# Nanobody edits at the surface of a NifU family Fe-S cluster assembly protein

A leucine at the end of a helix, with a glutamate one turn away, marked the site studied here. The target was a SUF system NifU family Fe-S cluster assembly protein from Verrucomicrobiota, possibly a single domain of it, and the binder was a 112-residue nanobody.

Target sequence: MNSELKALYRDTLLKHSREPKNKRVLKDADAYFELKNPLCGDLITLYLKVSRRMVSEATFEAQCCSICMASASMLTEQITQSDIEGGIEFADSLIESLLQPGFSIATLENEDIQSLAGVKSFPSRIRCATLPWEAFKGAVSRLI

Starting nanobody: EVQLVESGGGLVQAGGSLRLSCVASGISISKGYMAWYRQPPGNERDWVATITPSRTFLADSVKGRFTVSRDNAKNTLYLQMNSLEPEDTATYYCWDYYHDIWGQGTLVTVSS

In silico complex, binder last:
Amino acid sequence: MNSELKALYRDTLLKHSREPKNKRVLKDADAYFELKNPLCGDLITLYLKVSRRMVSEATFEAQCCSICMASASMLTEQITQSDIEGGIEFADSLIESLLQPGFSIATLENEDIQSLAGVKSFPSRIRCATLPWEAFKGAVSRLI
Amino acid sequence: EVQLVESGGGLVQAGGSLRLSCVASGISISKGYMAWYRQPPGNERDWVATITPSRTFLADSVKGRFTVSRDNAKNTLYLQMNSLEPEDTATYYCWDYYHDIWGQGTLVTVSS
Repeated sequence: MNSELKALYRDTLLKHSREPKNKRVLKDADAYFELKNPLCGDLITLYLKVSRRMVSEATFEAQCCSICMASASMLTEQITQSDIEGGIEFADSLIESLLQPGFSIATLENEDIQSLAGVKSFPSRIRCATLPWEAFKGAVSRLI
Repeated sequence: EVQLVESGGGLVQAGGSLRLSCVASGISISKGYMAWYRQPPGNERDWVATITPSRTFLADSVKGRFTVSRDNAKNTLYLQMNSLEPEDTATYYCWDYYHDIWGQGTLVTVSS
């Protein structure tokens, strides 16, 4: 990866961690799921509003590290206006990609999310990136 | 207490085979995300293989020679290593994603 591309990925992650999108409680959510990483204390609650099997709104609240904050922000943008099943497939693909340090995350069609690839080299940081996506799967499980 | 214990390492000649075991206690591996890593002498820990609830993945350097599997009844993760090469010499560790825990490792030495 050239230095210009590395700089872009760092800037993207920092922007999302400092100015997270959709960080708020959603009081009329159709489902929510709270998930804590007991090892580092990262805590996230993901809120979903669903219409006709589409995610019409996704928000979150969190007390977590900057990687988790950025990942949650990116998640809400990725899954809004996506069908629920497509969102689950994306989440599963992301988690599996981050657990394969030699596999390219570029096959996921989201340039912001590609900035999370750096965690692959640090097993202890992988769950910082994946925790919001686990919470999304949890929230979906509560819709039916 | 959650623990991972690797075993099955040892000295083997190039071209030989070994099966490593990682016995888990305090957690169930049946739906888990787990991985094998290895640390060659004097080098950083390298990823070898990952198992998820639905799939397995292998590093390019071991593809076709290694396989990863689990036995839910024994709560044990396996790494089958065939066609071993001297470059496979390393301490092999298993890792659990959910708990971020490592075993103590098992040494594999492949002699030429």

Nothing was measured in the laboratory, so every structure and outcome below is a computed prediction. Residues are numbered sequentially along each chain, not by an antibody scheme. Each variant was made from, and compared with, the best design so far, called the reference.

In the starting model, the target's helical leucine, L99, touched the binder's Y33, T50, W95 and Y97. Binder R55 formed a salt bridge with target E96, and CDR3 lay along target P123, S124 and R127.

## 1. K31D, T52I and D100E

This variant outperformed the starting design in silico by a wide margin. In CDR1, K31 had made no stable contact, whereas D31 hydrogen-bonded through its backbone to target R127. In CDR2, T52 had only grazed target E96, whereas the nonpolar I52 packed against target L99. In CDR3, D100 had rested on target S124, and the longer E100 added packing on target P123 and hydrogen bonds to S124, including its backbone.

The pose also shifted. Binder Y33 gained contact with target R127 and a hydrogen bond to T130, and binder S54 bonded to target E134. Binder Y37 left target P123, binder F57 left target Q100, and binder T50 lost its bond to the target's L99 backbone. No edit could be credited alone, and all three were carried forward in the new reference.

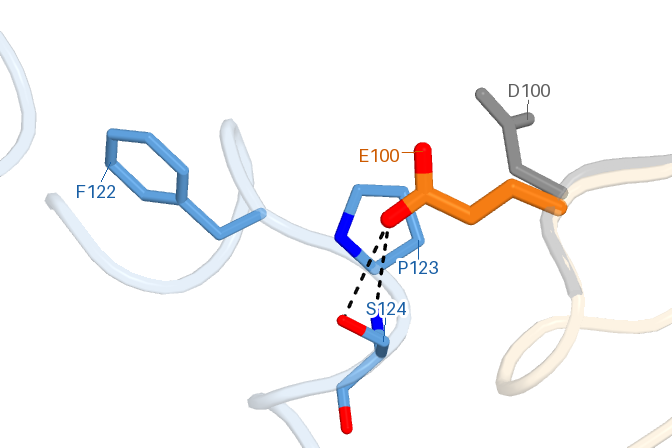
D100E near target F122, P123 and S124, with the old binder laid onto the new pose (old side chain gray, new one orange, target residues blue). These views use one predicted model apiece and draw its polar contacts as dashes; some don't hold up in repeat predictions, and the text doesn't count them.

## 2. I52N, F57H and Y98M

Together these edits were predicted to be strongly deleterious, and no reliable complex emerged. In the reference, I52 packed on target L99, F57 (CDR2) on target E96 and L99, and Y98 (CDR3) on target L39 and C40. Placing polar asparagine and histidine around a leucine may have been costly, but the edits could not be separated.

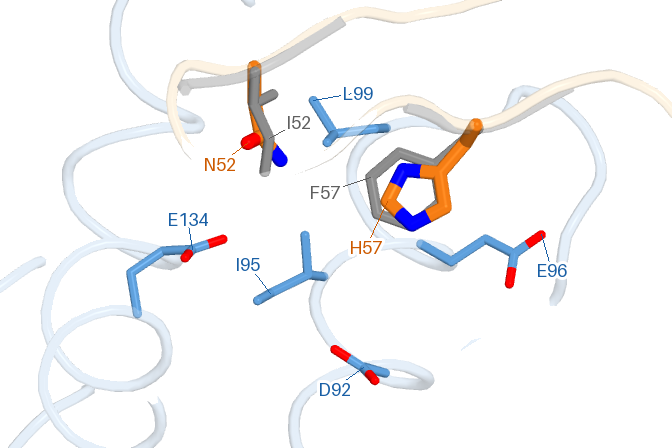
F57H and I52N laid onto the reference pose, near target D92, I95, E96, L99 and E134.

## 3. Y33E

Y33E underperformed severely in silico, leaving the binder's placement uncertain. This CDR1 tyrosine had packed on target L99 and R127 while hydrogen-bonding to T130. Glutamate might in principle pair with the arginine, but it probably could not replace a ring that offered both a broad packing face and a hydroxyl.

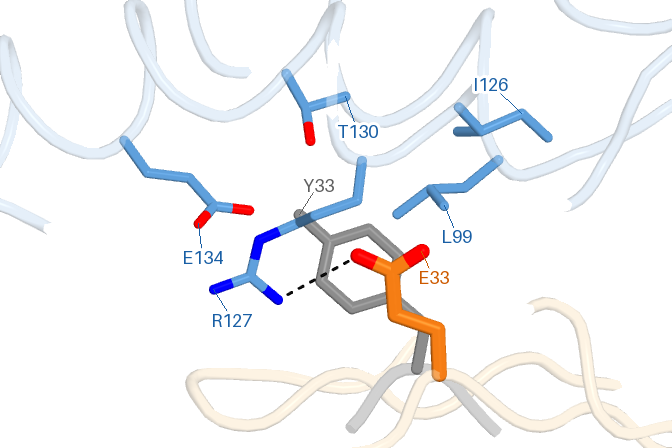
Y33E with target L99, I126, R127, T130 and E134.

## 4. Y98T

Threonine at position 98 was predicted to be neutral, and the reference was unchanged. The smaller residue still touched target L39 but no longer reached C40. The tyrosine ring therefore appeared to contribute little against this target loop.

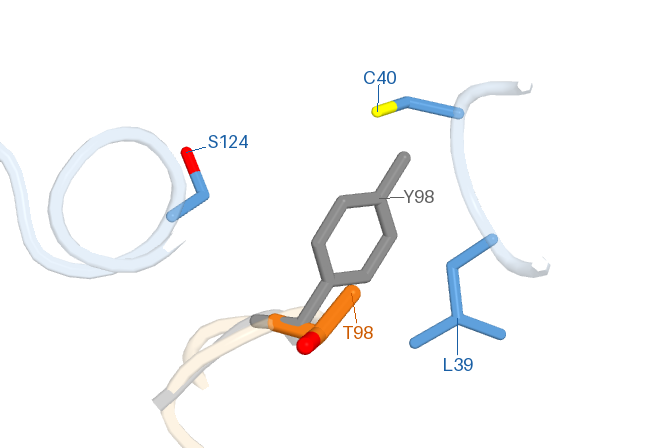
Y98T beside target L39, C40 and S124.

## 5. F57V, Y97P and Y98R

The combination greatly underperformed the reference in silico and gave no dependable pose. Besides F57 and Y98, it replaced Y97 of CDR3, which had packed on target L99, P123 and I126 and formed a main-chain hydrogen bond with S124. Proline lacks an amide hydrogen and restricts the backbone, so it may have disturbed that arrangement, although either other edit could have contributed.

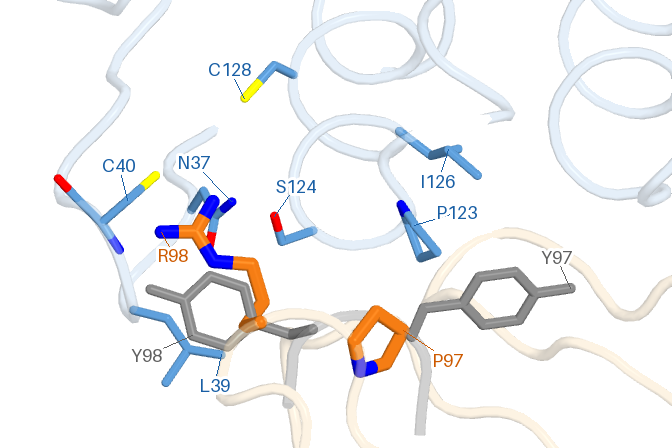
Y98R and Y97P with target N37, L39, C40, P123, S124, I126 and C128.

## 6. Y33G, Y97I and Y98V

Replacing these three tyrosines was predicted to be highly deleterious, and the complex could not be modelled with confidence. The rings of Y33 and Y97 had both met target L99, and between them they also covered target P123, I126 and R127. Losing that surface was a plausible cause, though no edit was isolated.

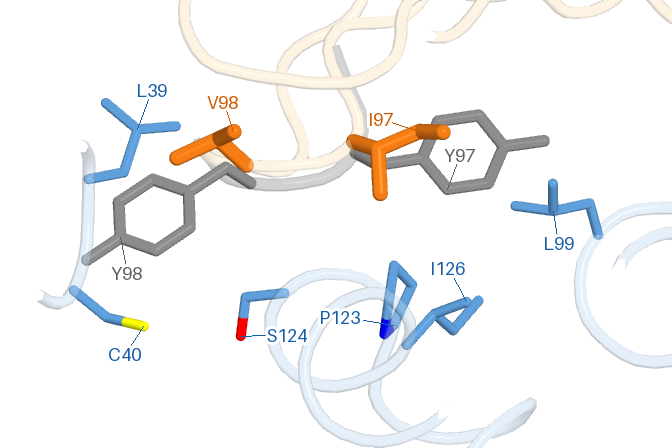
Y97I and Y98V laid onto the reference pose, near target L39, C40, L99, P123, S124 and I126.

## 7. F57W

F57W underperformed in silico and was not retained. Tryptophan kept the phenylalanine's contacts with target E96 and L99, reached I95 and added a hydrogen bond to E96. These extra contacts did not account for the result, though the larger ring may have fitted awkwardly against the helix.

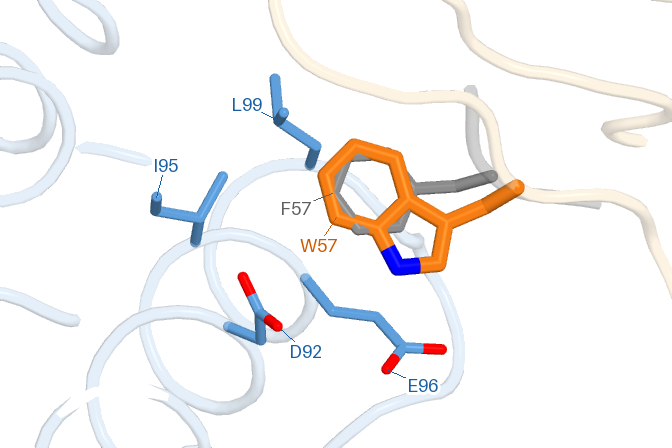
F57W against target D92, I95, E96 and L99.

## 8. F57L

Leucine at this position outperformed the reference in silico, and the variant took its place. L57 packed on target E96 and L99 just as F57 had, so the contacts alone did not explain the gain. Given the tryptophan result, the helix may have suited the shape of a compact, branched side chain better than a ring.

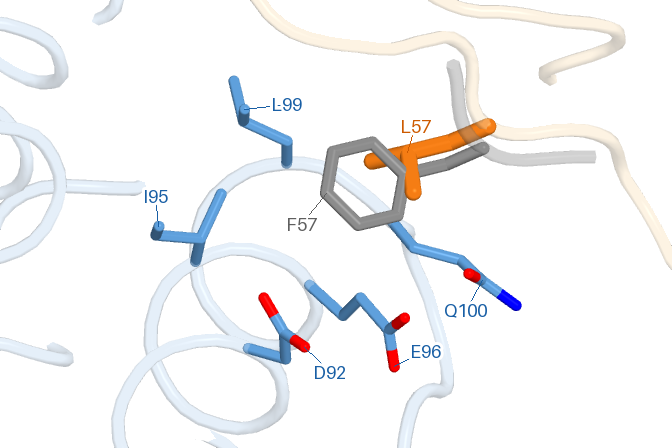
F57L against target D92, I95, E96, L99 and Q100.

## 9. H99R

The predicted effect of H99R was neutral, so histidine stayed. The binder's H99, in CDR3, had no persistent target contact, and arginine only brushed target L39. The added charge evidently found no partner at this edge of the interface.

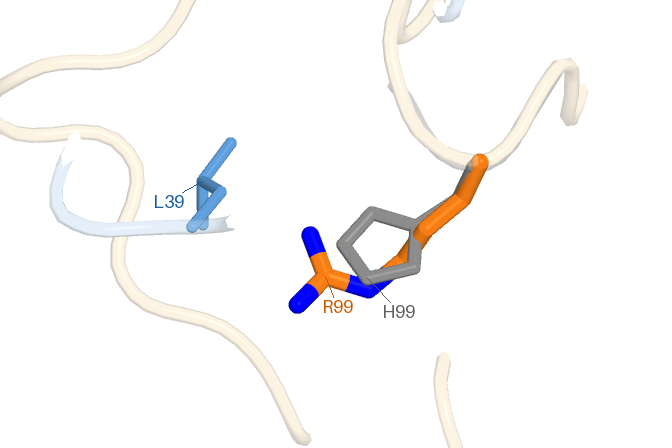
H99R near target L39.

## 10. L57M

L57M was predicted to be strongly deleterious, with no trustworthy pose. Methionine is nonpolar and close to leucine in size, but it is unbranched and more flexible. Packing on target E96 and L99 thus seemed to depend on shape as well as hydrophobicity, although the size of the loss was hard to explain.

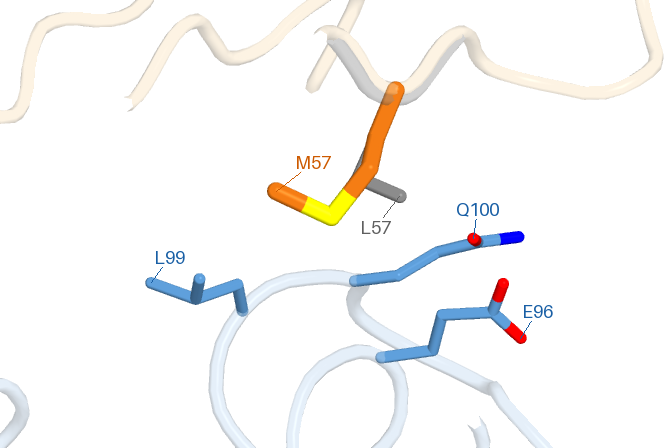
L57M laid onto the reference pose, near target E96, L99 and Q100.

## 11. L58N

Asparagine at position 58 underperformed by a large margin in silico, and the binder's position became uncertain. L58, in CDR2, had made no lasting contact with the target, so the interface offered no direct explanation. The leucine may have supported the nanobody's own structure around L57.

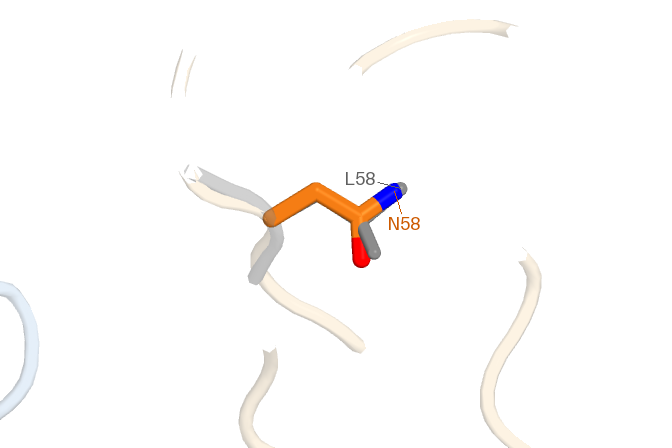
L58N laid onto the reference pose, with no target residue close enough to be drawn.

## 12. Y97L

A strongly deleterious effect was predicted for Y97L. Leucine preserved the main-chain hydrogen bond with target S124 but lost the tyrosine's packing on target L99, P123 and I126. The backbone bond apparently did not suffice without a side chain large enough to span this nonpolar patch.

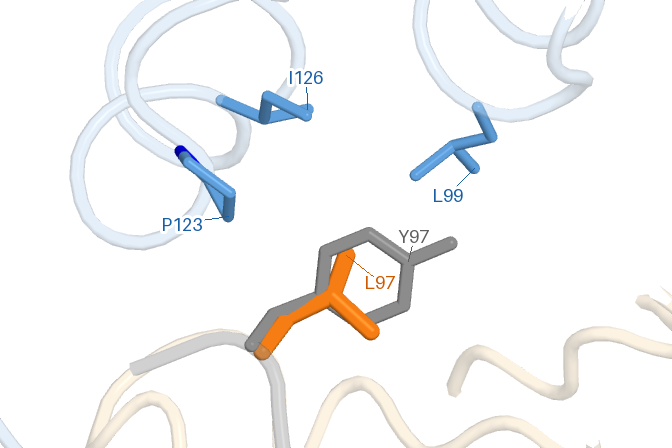
Y97L with target L99, P123 and I126.

## 13. Y33R

The Y33R variant heavily underperformed in silico and yielded no convincing complex. It exchanged the ring that had packed on target L99 and R127, and the hydroxyl that had bonded to T130, for a flexible cation. Repulsion from R127 was possible, but glutamate had also fared badly, making loss of the tyrosine the simpler explanation.

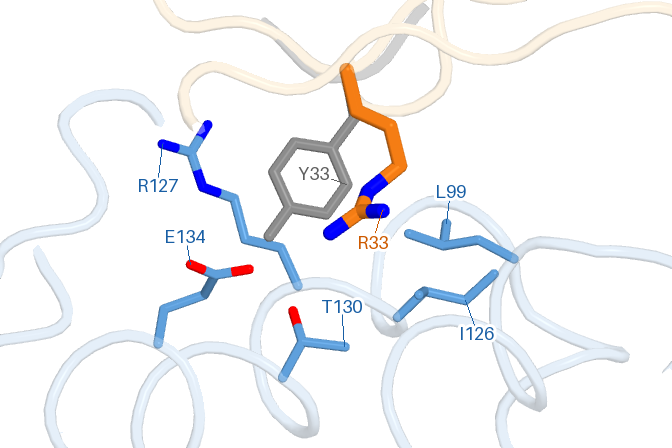
Y33R laid onto the reference pose, near target L99, I126, R127, T130 and E134.

## 14. I52K

Lysine at position 52 was predicted to be highly deleterious, and no pose was well defined. I52 had packed directly on target L99, where a charged group would probably be costly to bury. The earlier variant containing I52N was consistent with this preference for a nonpolar residue.

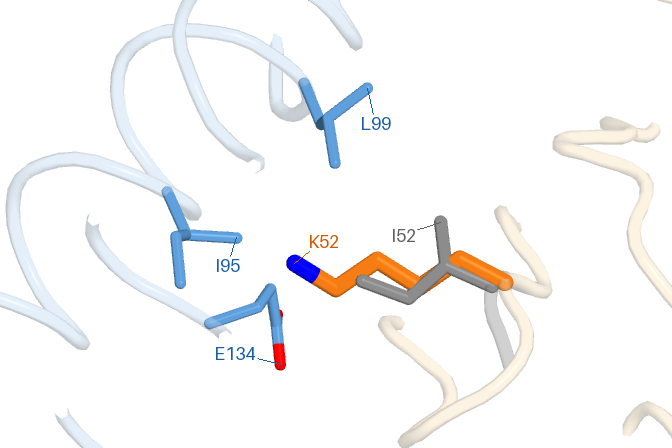
I52K laid onto the reference pose, near target I95, L99 and E134.

## 15. D31S, R55W and L58F

This set substantially underperformed in silico, without a reliable binding mode. D31 had touched target P38 and bonded through its backbone to R127, while L58 had no regular target partner. R55, in CDR2, had formed salt bridges with target D92 and E96, despite lying near the like charge of target K137. Tryptophan cannot form such bridges, a plausible but unisolated cause of the loss.

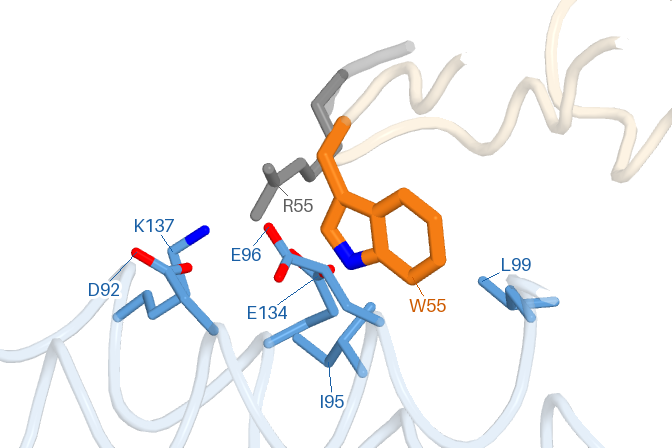
R55W laid onto the reference pose, near target D92, I95, E96, L99, E134 and K137.

## 16. Y98G

Y98G was predicted to be beneficial and was carried into a new reference. The tyrosine had packed on target L39, whereas glycine only skimmed L39 and S124. The neighbouring binder H99 now packed on L39 instead, and binder D31 lost its contact with target P38. Since threonine had been neutral, the gain may have come from glycine's backbone freedom, which could let CDR3 settle differently, more than from smaller size alone.

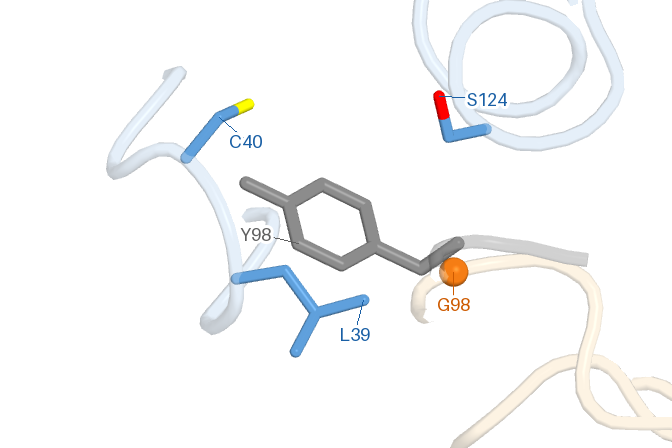
Y98G beside target L39, C40 and S124.

## 17. Y33I

Isoleucine at position 33 underperformed sharply in silico. It still packed on target L99 and R127, but the hydrogen bond to T130 disappeared, as did the one between binder S54 and target E134. With the glutamate and arginine results, this suggested that the position needed tyrosine's combination of nonpolar surface and a well-placed hydroxyl.

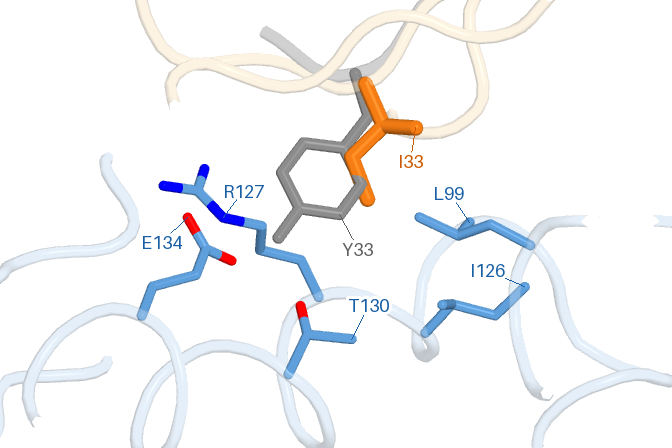
Y33I with target L99, I126, R127, T130 and E134.

## 18. D31S, G32F and Y33I

These CDR1 edits were jointly predicted to be strongly deleterious. S31 kept the backbone hydrogen bond to target R127 and touched P38. G32 had hardly reached R127, whereas F32 packed on target P38 and L39, and binder R55 gained packing on target D92. I33 again retained its packing while the bonds to target T130 and E134 were lost. Y33I alone had caused a large loss, and the added contacts did not rescue it.

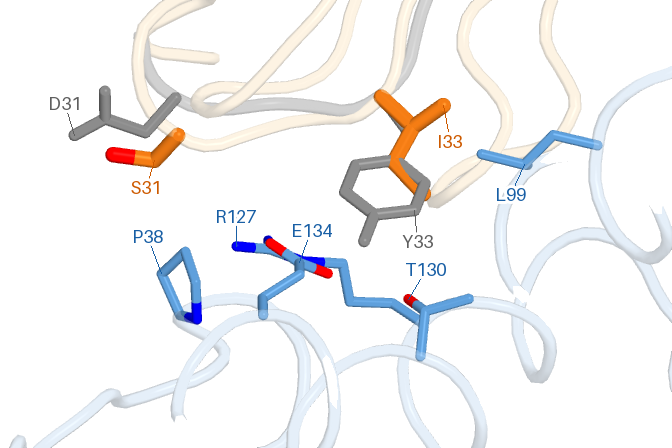
Y33I and D31S with target P38, L99, R127, T130 and E134.

## The best design and the target's preferences

The best design was variant 16, carrying K31D, T52I, F57L, Y98G and D100E. It far outperformed the starting nanobody in silico, and its interface was predicted with confidence.

Final nanobody: EVQLVESGGGLVQAGGSLRLSCVASGISISDGYMAWYRQPPGNERDWVATIIPSRTLLADSVKGRFTVSRDNAKNTLYLQMNSLEPEDTATYYCWDYGHEIWGQGTLVTVSS

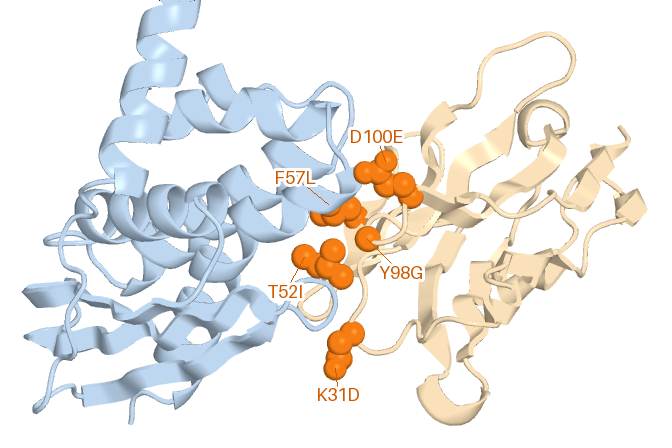
The final complex, with the target pale blue, the binder pale orange and side chains that differ from the start as orange spheres.

The predictions favored a closely fitted nonpolar cluster around target L99, formed by binder Y33, T50, I52, L57 and Y97. Position 33 preferred tyrosine, which also bonded to target T130, and position 97 preferred tyrosine to span target L99, P123 and I126. Isoleucine suited position 52, leucine was the best residue tried at 57, and glycine was the best at 98.

Around this core, binder R55 paired with target D92 and E96, binder S54 bonded to target E134, binder E100 to target S124, and the binder's D31 backbone to target R127. Binder W47 packed on target Q100 and P101, and binder W95 on target P123. None of these outer positions was tested singly.

The predictions argued against charge at binder positions 33 and 52, aliphatic replacements for Y33 or Y97, tryptophan or methionine at 57, and asparagine at 58. They favored an exact fit around the target's L99, with the neighbouring hydrogen bonds intact, over simply adding contacts.